# Side-chain replacements in a minibinder against a Vibrio DUF695 protein

A tryptophan on a β-strand near the N-terminus marks the site studied on the target, a DUF695 domain-containing protein from Vibrio. The starting 68-residue minibinder paired its first strand with this strand and laid its second helix alongside. All structures and binding effects were computational predictions rather than measurements.

Target: MSLNLEETAWSIAQGRTPEYKFEIRFRQFKEKPPTTEYGQRLNIFWEMSDVLSNGFPNKSELDKLHDFENRLIEAVENDEFSIMSMVLTGNGERELVFHTPDPQEFVSRLSSMPQEQVPYPIQINLNEDPEWDYYFDEISNIRGA

Starting binder: RRRRRRRRRDDDDDDFEFVAAGIRRRNGKYTIYVYDEDGDLLAVVELDEDAQDVINIAESLALALMAA

A model of the two together, with the target as the first chain:
Amino acid sequence: MSLNLEETAWSIAQGRTPEYKFEIRFRQFKEKPPTTEYGQRLNIFWEMSDVLSNGFPNKSELDKLHDFENRLIEAVENDEFSIMSMVLTGNGERELVFHTPDPQEFVSRLSSMPQEQVPYPIQINLNEDPEWDYYFDEISNIRGA
Amino acid sequence: RRRRRRRRRDDDDDDFEFVAAGIRRRNGKYTIYVYDEDGDLLAVVELDEDAQDVINIAESLALALMAA
């Protein structure tokens, strides 16, 4: 069974609260994703060190974020073990949202992928989300999505 | 979890979110569609790169437009 994740579309939406600007990069699925099979949601929060005054990363920080995401996608998504549904950026923070059948295996793969001399500045939350309520609620707010 | 719910349908002002870019696979290549806040198409960029590189380029473009 193949999800054809490389053929799914992505969109980048921009918005603001009264307090800060934000950006959401989200995957758009042609068919309903297998939400029950990928029913465990991991939220990975990256705390930025090098942030512009508008709350977004400078180039050096963005390079680190891209390297981290590339490594993680290779480790957990390229074999369709997990699915990244969206990435949220703003207010000095990036949040990556993954869905997986096995969060223990997810963390094992994250720990085994290439590391830096300093630990990645991440915090991870795990929740059951068998309908992907977090993803669908978030994208319902986006005009043109 | 930091205050993500603050920008949704609580009793504060509604957050406005609009699509600034889309990334689609077309004819074996990735295409970036760039939009303004009114939804008008500003640019179409076809790239012969891997998916993740295209995503990174599109993100850099969207961030640059936000700063402008």

Each variant was compared with the parent sequence, the best design up to that point.

## R1H and A62M

Binder Arg1 grazed target Asn125, while helical Ala62 packed on target Ile12 and hydrogen-bonded through its backbone to Gln14. Predicted binding was enhanced, and both replacements were retained. His1 had no steady contact, Met62 kept alanine's partners, and binder Leu63 gained target Pro57. Methionine may have filled the space over Ile12 better, although neither replacement was tested alone.

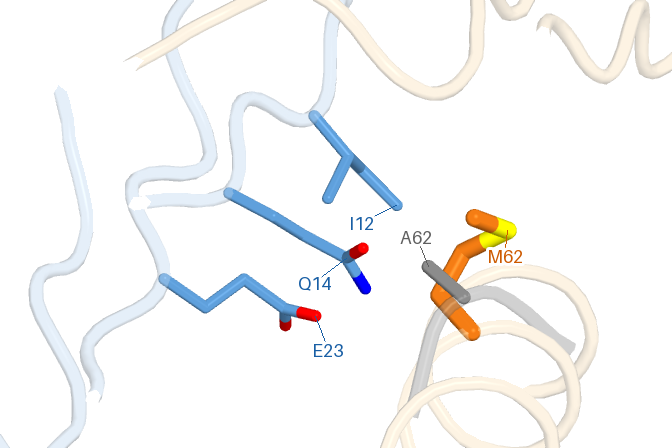
A62M beside target Ile12, Gln14 and Glu23, with the old side chain gray, the new one orange and target residues blue. These views use one predicted model apiece and draw its polar contacts as dashes; the text follows the consensus of the predictions, so the two can differ.

## R6N and V19H

Binder Arg6 had no steady partner, while strand residue Val19 shared a backbone hydrogen bond with target Arg143 and packed on Gly144 and Ala145. The pair disfavored binding in the model and was dropped. Asn6 remained unengaged; His19 kept valine's contacts and added hydrogen bonds to target Ser11 and Gly144. These gains did not explain the decline.

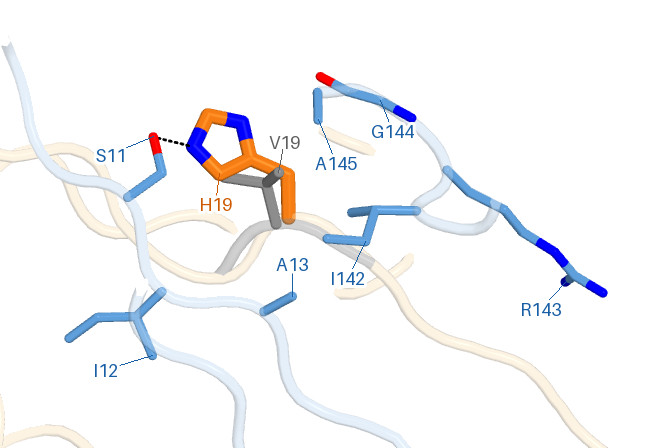
V19H near target Ser11, Arg143, Gly144 and Ala145.

## A51Q

Ala51, in the binder's second helix, made no lasting contact. The prediction for A51Q was better binding, and it entered the parent sequence. Gln51 hydrogen-bonded to the backbone of target Thr8, and binder Ile23 gained target Ile12, although binder Arg24 lost a hydrogen bond. The longer, neutral amide probably helped by reaching backbone that alanine could not.

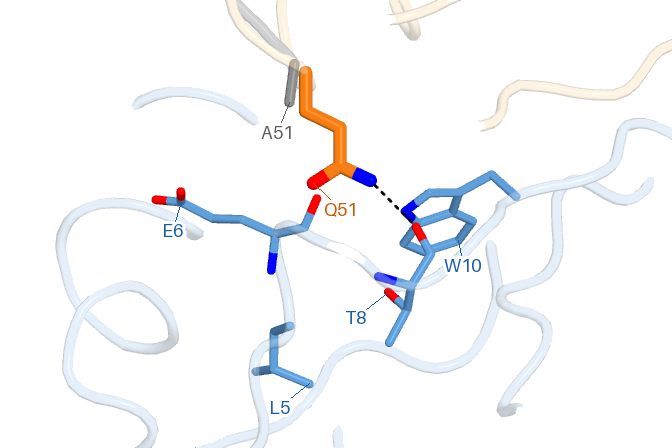
A51Q near target Leu5, Glu6, Thr8 and Trp10.

## Q51R and M66D

Binder Gln51 bonded to the target Thr8 backbone, and Met66 packed on target Gln14, Lys21 and Phe56. Modelled binding was diminished, so neither replacement was kept. Arg51 bonded to the target Leu5 backbone and formed a salt bridge with Glu77, but approached the like-charged Arg27. Asp66 exchanged its packing for a salt bridge with target Lys21. Repulsion or lost packing may have outweighed the new ion pairs.

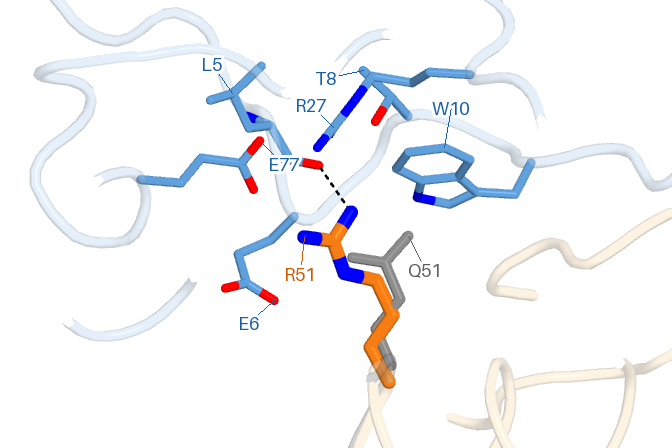
Q51R with target Leu5, Thr8, Arg27 and Glu77.

## E17Y and V19N

Binder Glu17 packed on target Phe22 and Ile142 near the acidic Glu138, and Val19 on target Phe26 and Gly144; both made backbone bonds to target Arg143. The replacements were predicted to disfavor binding and were discarded. The pose shifted, with Tyr17 adding target Ala13 and Asn19 bonding to Gln14. Backbone bonds to target Arg143 and between binder Ala20 and target Ile12 disappeared, suggesting that disturbed strand pairing was costly.

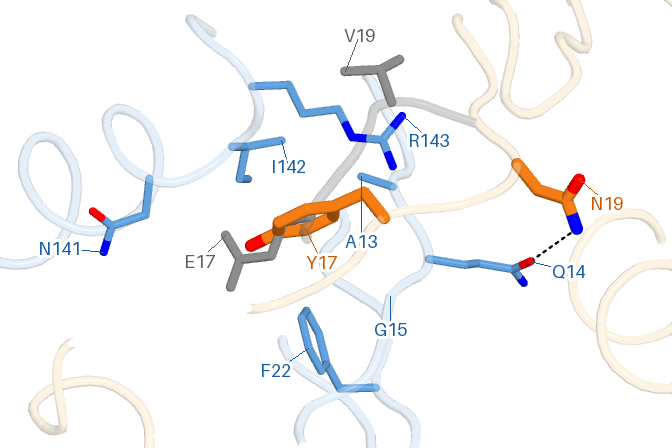
E17Y and V19N around target Ala13, Gln14, Phe22, Ile142 and Arg143.

## Q52H and L63R

On the second helix, binder Gln52 hydrogen-bonded to target Glu69, and Leu63 packed on target Glu23, Phe56, Pro57 and Leu62. The computed result was better binding, and both were carried forward. His52 packed on target Trp10 and Ile73. Arg63 still lay against target Phe56 and formed a salt bridge with Glu23, despite nearby Arg94. Ring packing, charge pairing or both could account for the gain.

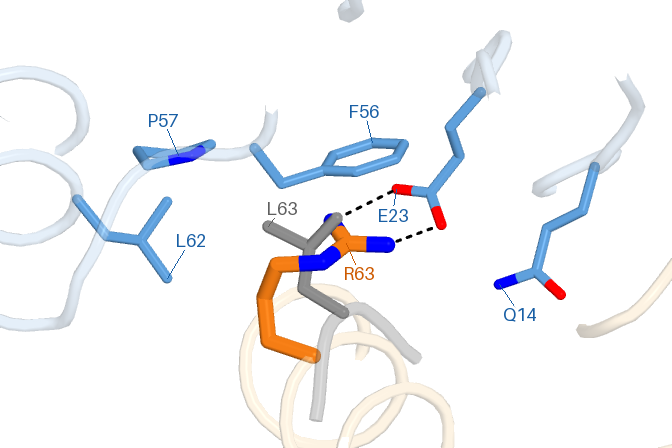
L63R among target Glu23, Phe56, Pro57 and Leu62.

## R24E and E59I

Binder Arg24 packed on target Ala9. Helical Glu59 formed salt bridges with target Arg25 and Arg94, hydrogen-bonded to His66 and touched Leu62, with Glu23 and Glu69 nearby. Predicted binding was greatly diminished, and the parent sequence stood. The complex could not be placed reliably, so new contacts were unknown. Loss of the carboxylate between the arginines was a plausible cause, though confounded here by the charge reversal at position 24.

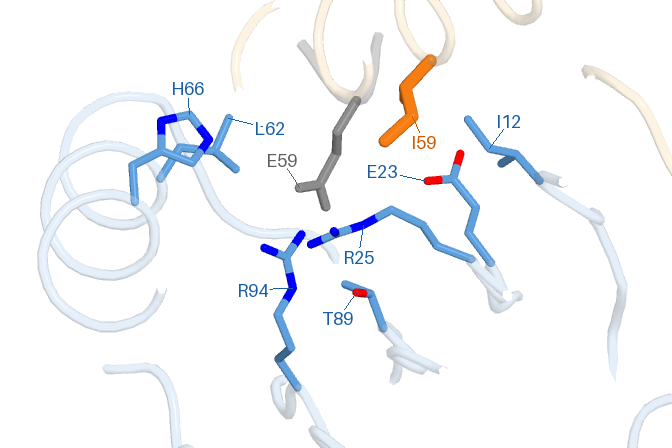
E59I with target Arg25, Leu62, His66 and Arg94.

## R8L

Arg8, in the binder's first helix, had no regular target partner. R8L had a roughly neutral influence on modelled binding and was not adopted. Leu8 only brushed target Pro18, consistent with a peripheral position.

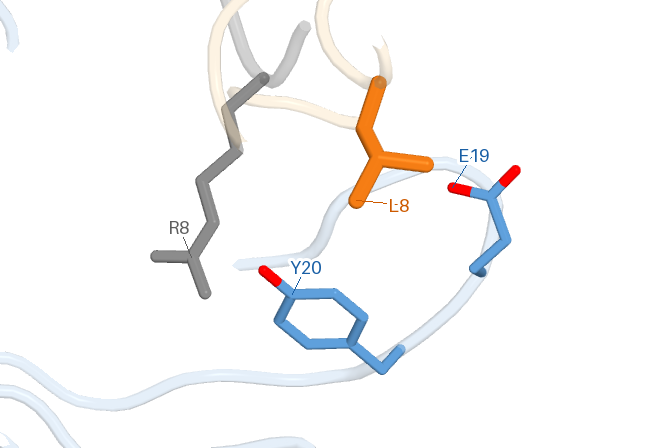
R8L near target Glu19 and Tyr20, with the old binder laid onto the new pose.

## R6F and E17I

Binder Arg6 was unengaged, and Glu17 lay on target Phe22 and Ile142, close to Glu138. Little change in binding was predicted, and the parent sequence was kept. Phe6 reached target Phe22, while Ile17 preserved the packing and the backbone bond to target Arg143. Adding an aromatic contact and removing a like-charge pairing thus brought no evident net benefit.

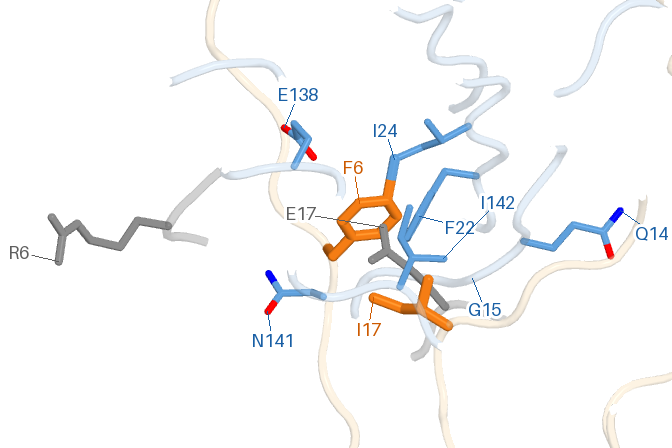
E17I and R6F near target Phe22, Glu138 and Ile142.

## V19L

Binder Val19 bonded to the target Arg143 backbone and rested on Gly144 and Ala145. Computed binding was essentially unaffected by V19L, which was set aside. Leu19 made only glancing contacts, and binder Glu17 lost its bond to target Arg143, while binder Phe16 gained packing on target Arg16. These changes may have offset one another.

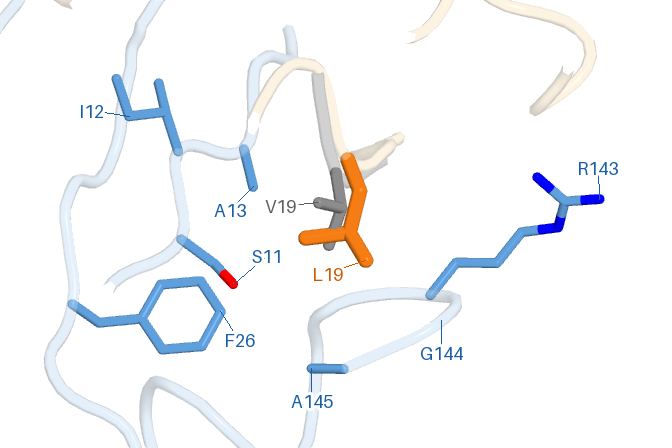
V19L between target Ser11 to Ala13 and Arg143 to Ala145.

## R8L and I23V

Binder Arg8 lacked a steady contact, whereas strand residue Ile23 paired with the target Trp10 backbone and packed on Trp10 and Ile12. The combination disfavored predicted binding and was rejected. Leu8 met target Phe22; Val23 kept the backbone bond but lost both packing contacts. Because R8L alone had been neutral, shortening this hydrophobic side chain was the likelier cause.

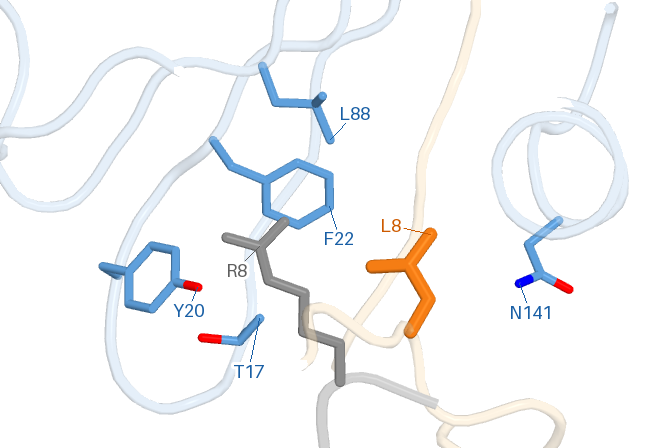
R8L near target Thr17, Tyr20, Phe22 and Leu88.

## R6F and G22T

Binder Arg6 had no stable partner, and strand residue Gly22 lightly touched target Trp10 and Ser11. The model indicated worse binding, and the variant was dropped. Phe6 packed on target Phe22 and Thr22 hydrogen-bonded to target Ser11, but binder Ala21 and Ile23 lost target Ile12, and binder His1 lost target Gln123. Threonine may have crowded the paired strands, although it was not tested alone.

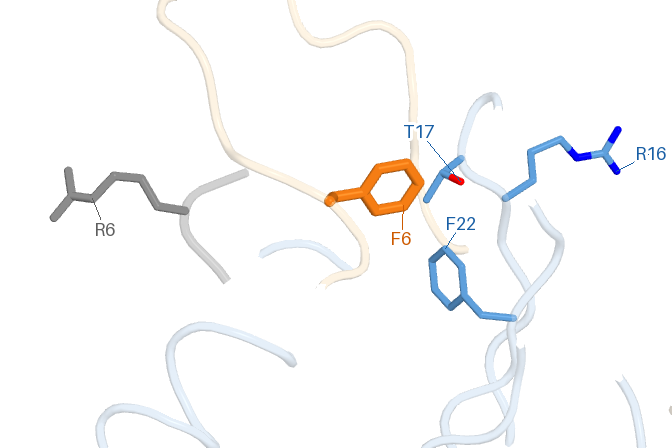
R6F near target Arg16, Thr17 and Phe22, with the old binder laid onto the new pose.

## F18H and R63S

Binder Phe18 packed on target Gln14 and paired with its backbone, while Arg63 engaged target Glu23 and Phe56. Expected binding was diminished, leaving the parent sequence unchanged. His18 kept its contacts and added a hydrogen bond to target Gln14, but Ser63 merely skimmed target Pro57 and Leu62. The missing salt bridge and packing offered the readier explanation.

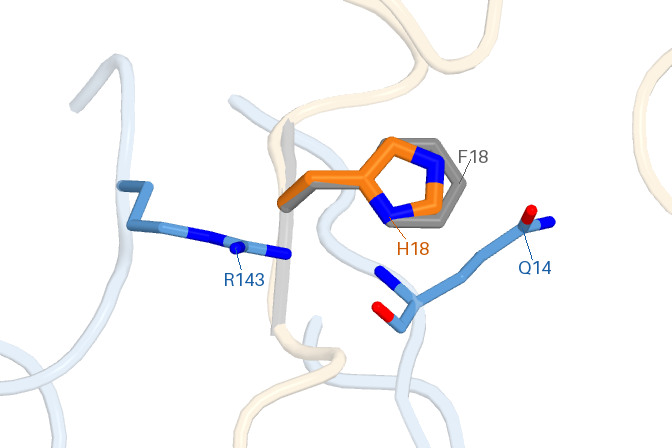
F18H beside target Gln14 and Arg143.

## F16D and F18V

Binder Phe16 and Phe18 made backbone bonds to target Arg16 and Gln14, respectively, and Phe18 also packed on Gln14. The pair was about neutral for predicted binding and was not retained. Asp16 lost its backbone bond, whereas Val18 kept its own and packed on target Arg143. Neither aromatic ring appeared essential, though new packing by binder Arg6 and Val19 may have compensated.

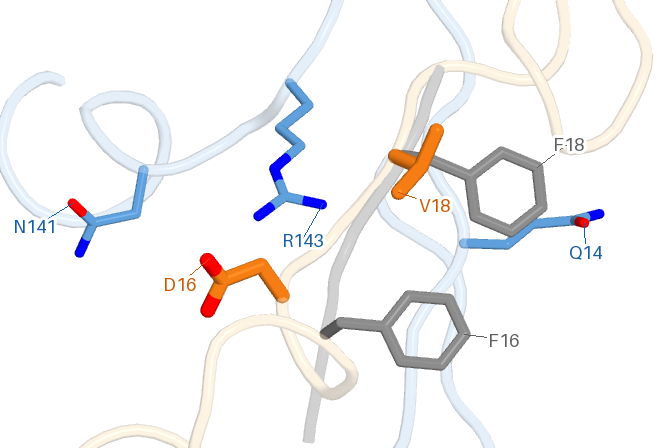
F18V and F16D near target Gln14, Asn141 and Arg143.

## D14N and R63Q

Binder loop residue Asp14 grazed target Arg16 and Thr17, and Arg63 paired with target Glu23 while lying on Phe56. The prediction was weaker binding, and both replacements were discarded. Asn14 had no steady contact. Gln63 kept the packing but offered target Glu23 only a neutral hydrogen bond, and binder Met62 lost target Ile12. As with serine, removing the positive charge may have contributed.

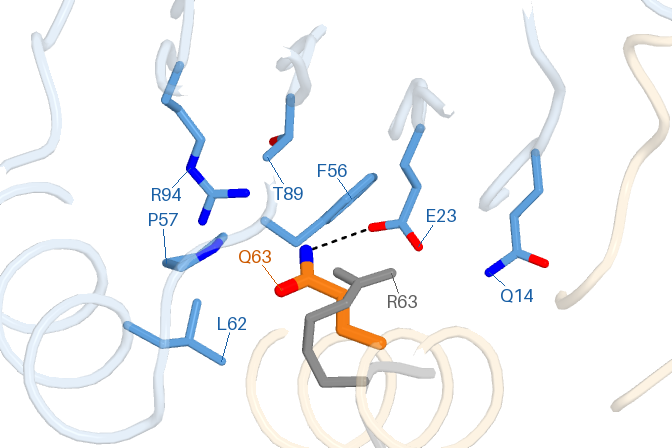
R63Q with target Glu23, Phe56 and Arg94.

## E59I

Binder Glu59 bridged target Arg25 and Arg94 and hydrogen-bonded to His66. Modelled binding was sharply diminished by E59I alone, and the parent sequence was retained. No dependable pose emerged. This replacement therefore sufficed for a collapse like that seen together with R24E, probably because isoleucine left the target arginines without their acidic partner.

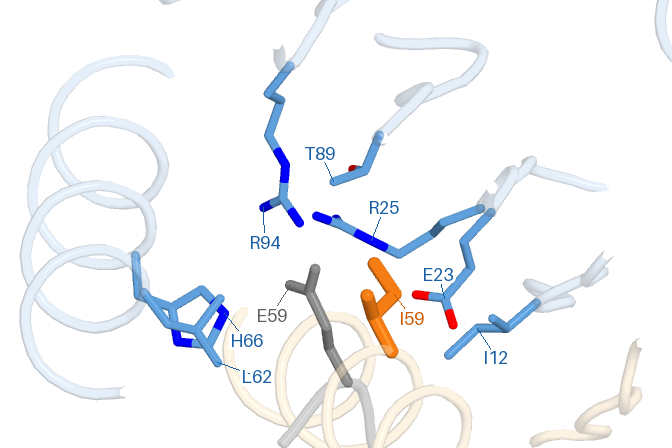
E59I near target Arg25, His66 and Arg94, with the variant laid onto the earlier design's pose.

## Final design

The best design carried R1H, A51Q, Q52H, A62M and L63R. Its interface was modelled with confidence, and its predicted binding was far better than at the start.

Final binder: HRRRRRRRRDDDDDDFEFVAAGIRRRNGKYTIYVYDEDGDLLAVVELDEDQHDVINIAESLMRALMAA

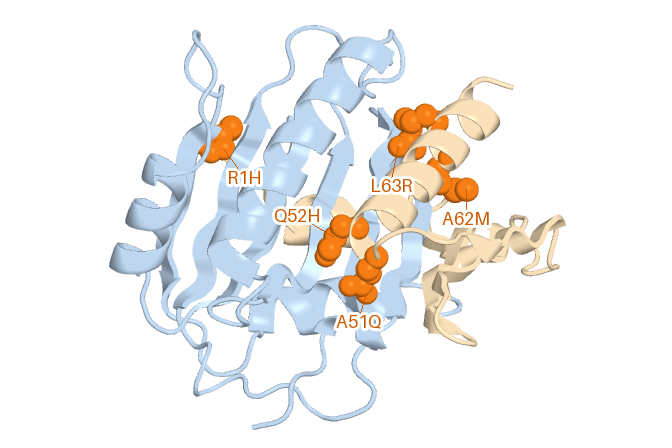
The final complex, with the target pale blue, the binder pale orange and side chains that differ from the start as orange spheres.

## What the predictions favor

The predictions favored a binder strand, residues 16 to 23, paired with the target backbone from Trp10 to Arg16 and at Arg143. Binder Ile23 suited target Trp10 and Ile12, and position 22 probably needed to stay small. Positions 16 to 19 tolerated some replacements, but both variants with a polar residue at 19 fared worse.

On the binder helix, the clearest requirement was Glu59, facing target Arg25 and Arg94. A neutral amide at 51 was favored for reaching the target backbone at Thr8. Evidence from paired replacements also supported histidine at 52 against target Trp10 and Ile73, methionine at 62 over target Ile12, arginine at 63 beside target Glu23, and methionine at 66 on target Phe56.

The predictions argued against removing the charge at binder position 59 or 63, trimming hydrophobic contacts and disturbing strand pairing. Extra hydrogen bonds or salt bridges did not ensure improvement, and hydrophobic residues at binder positions 6 and 8 offered no evident gain.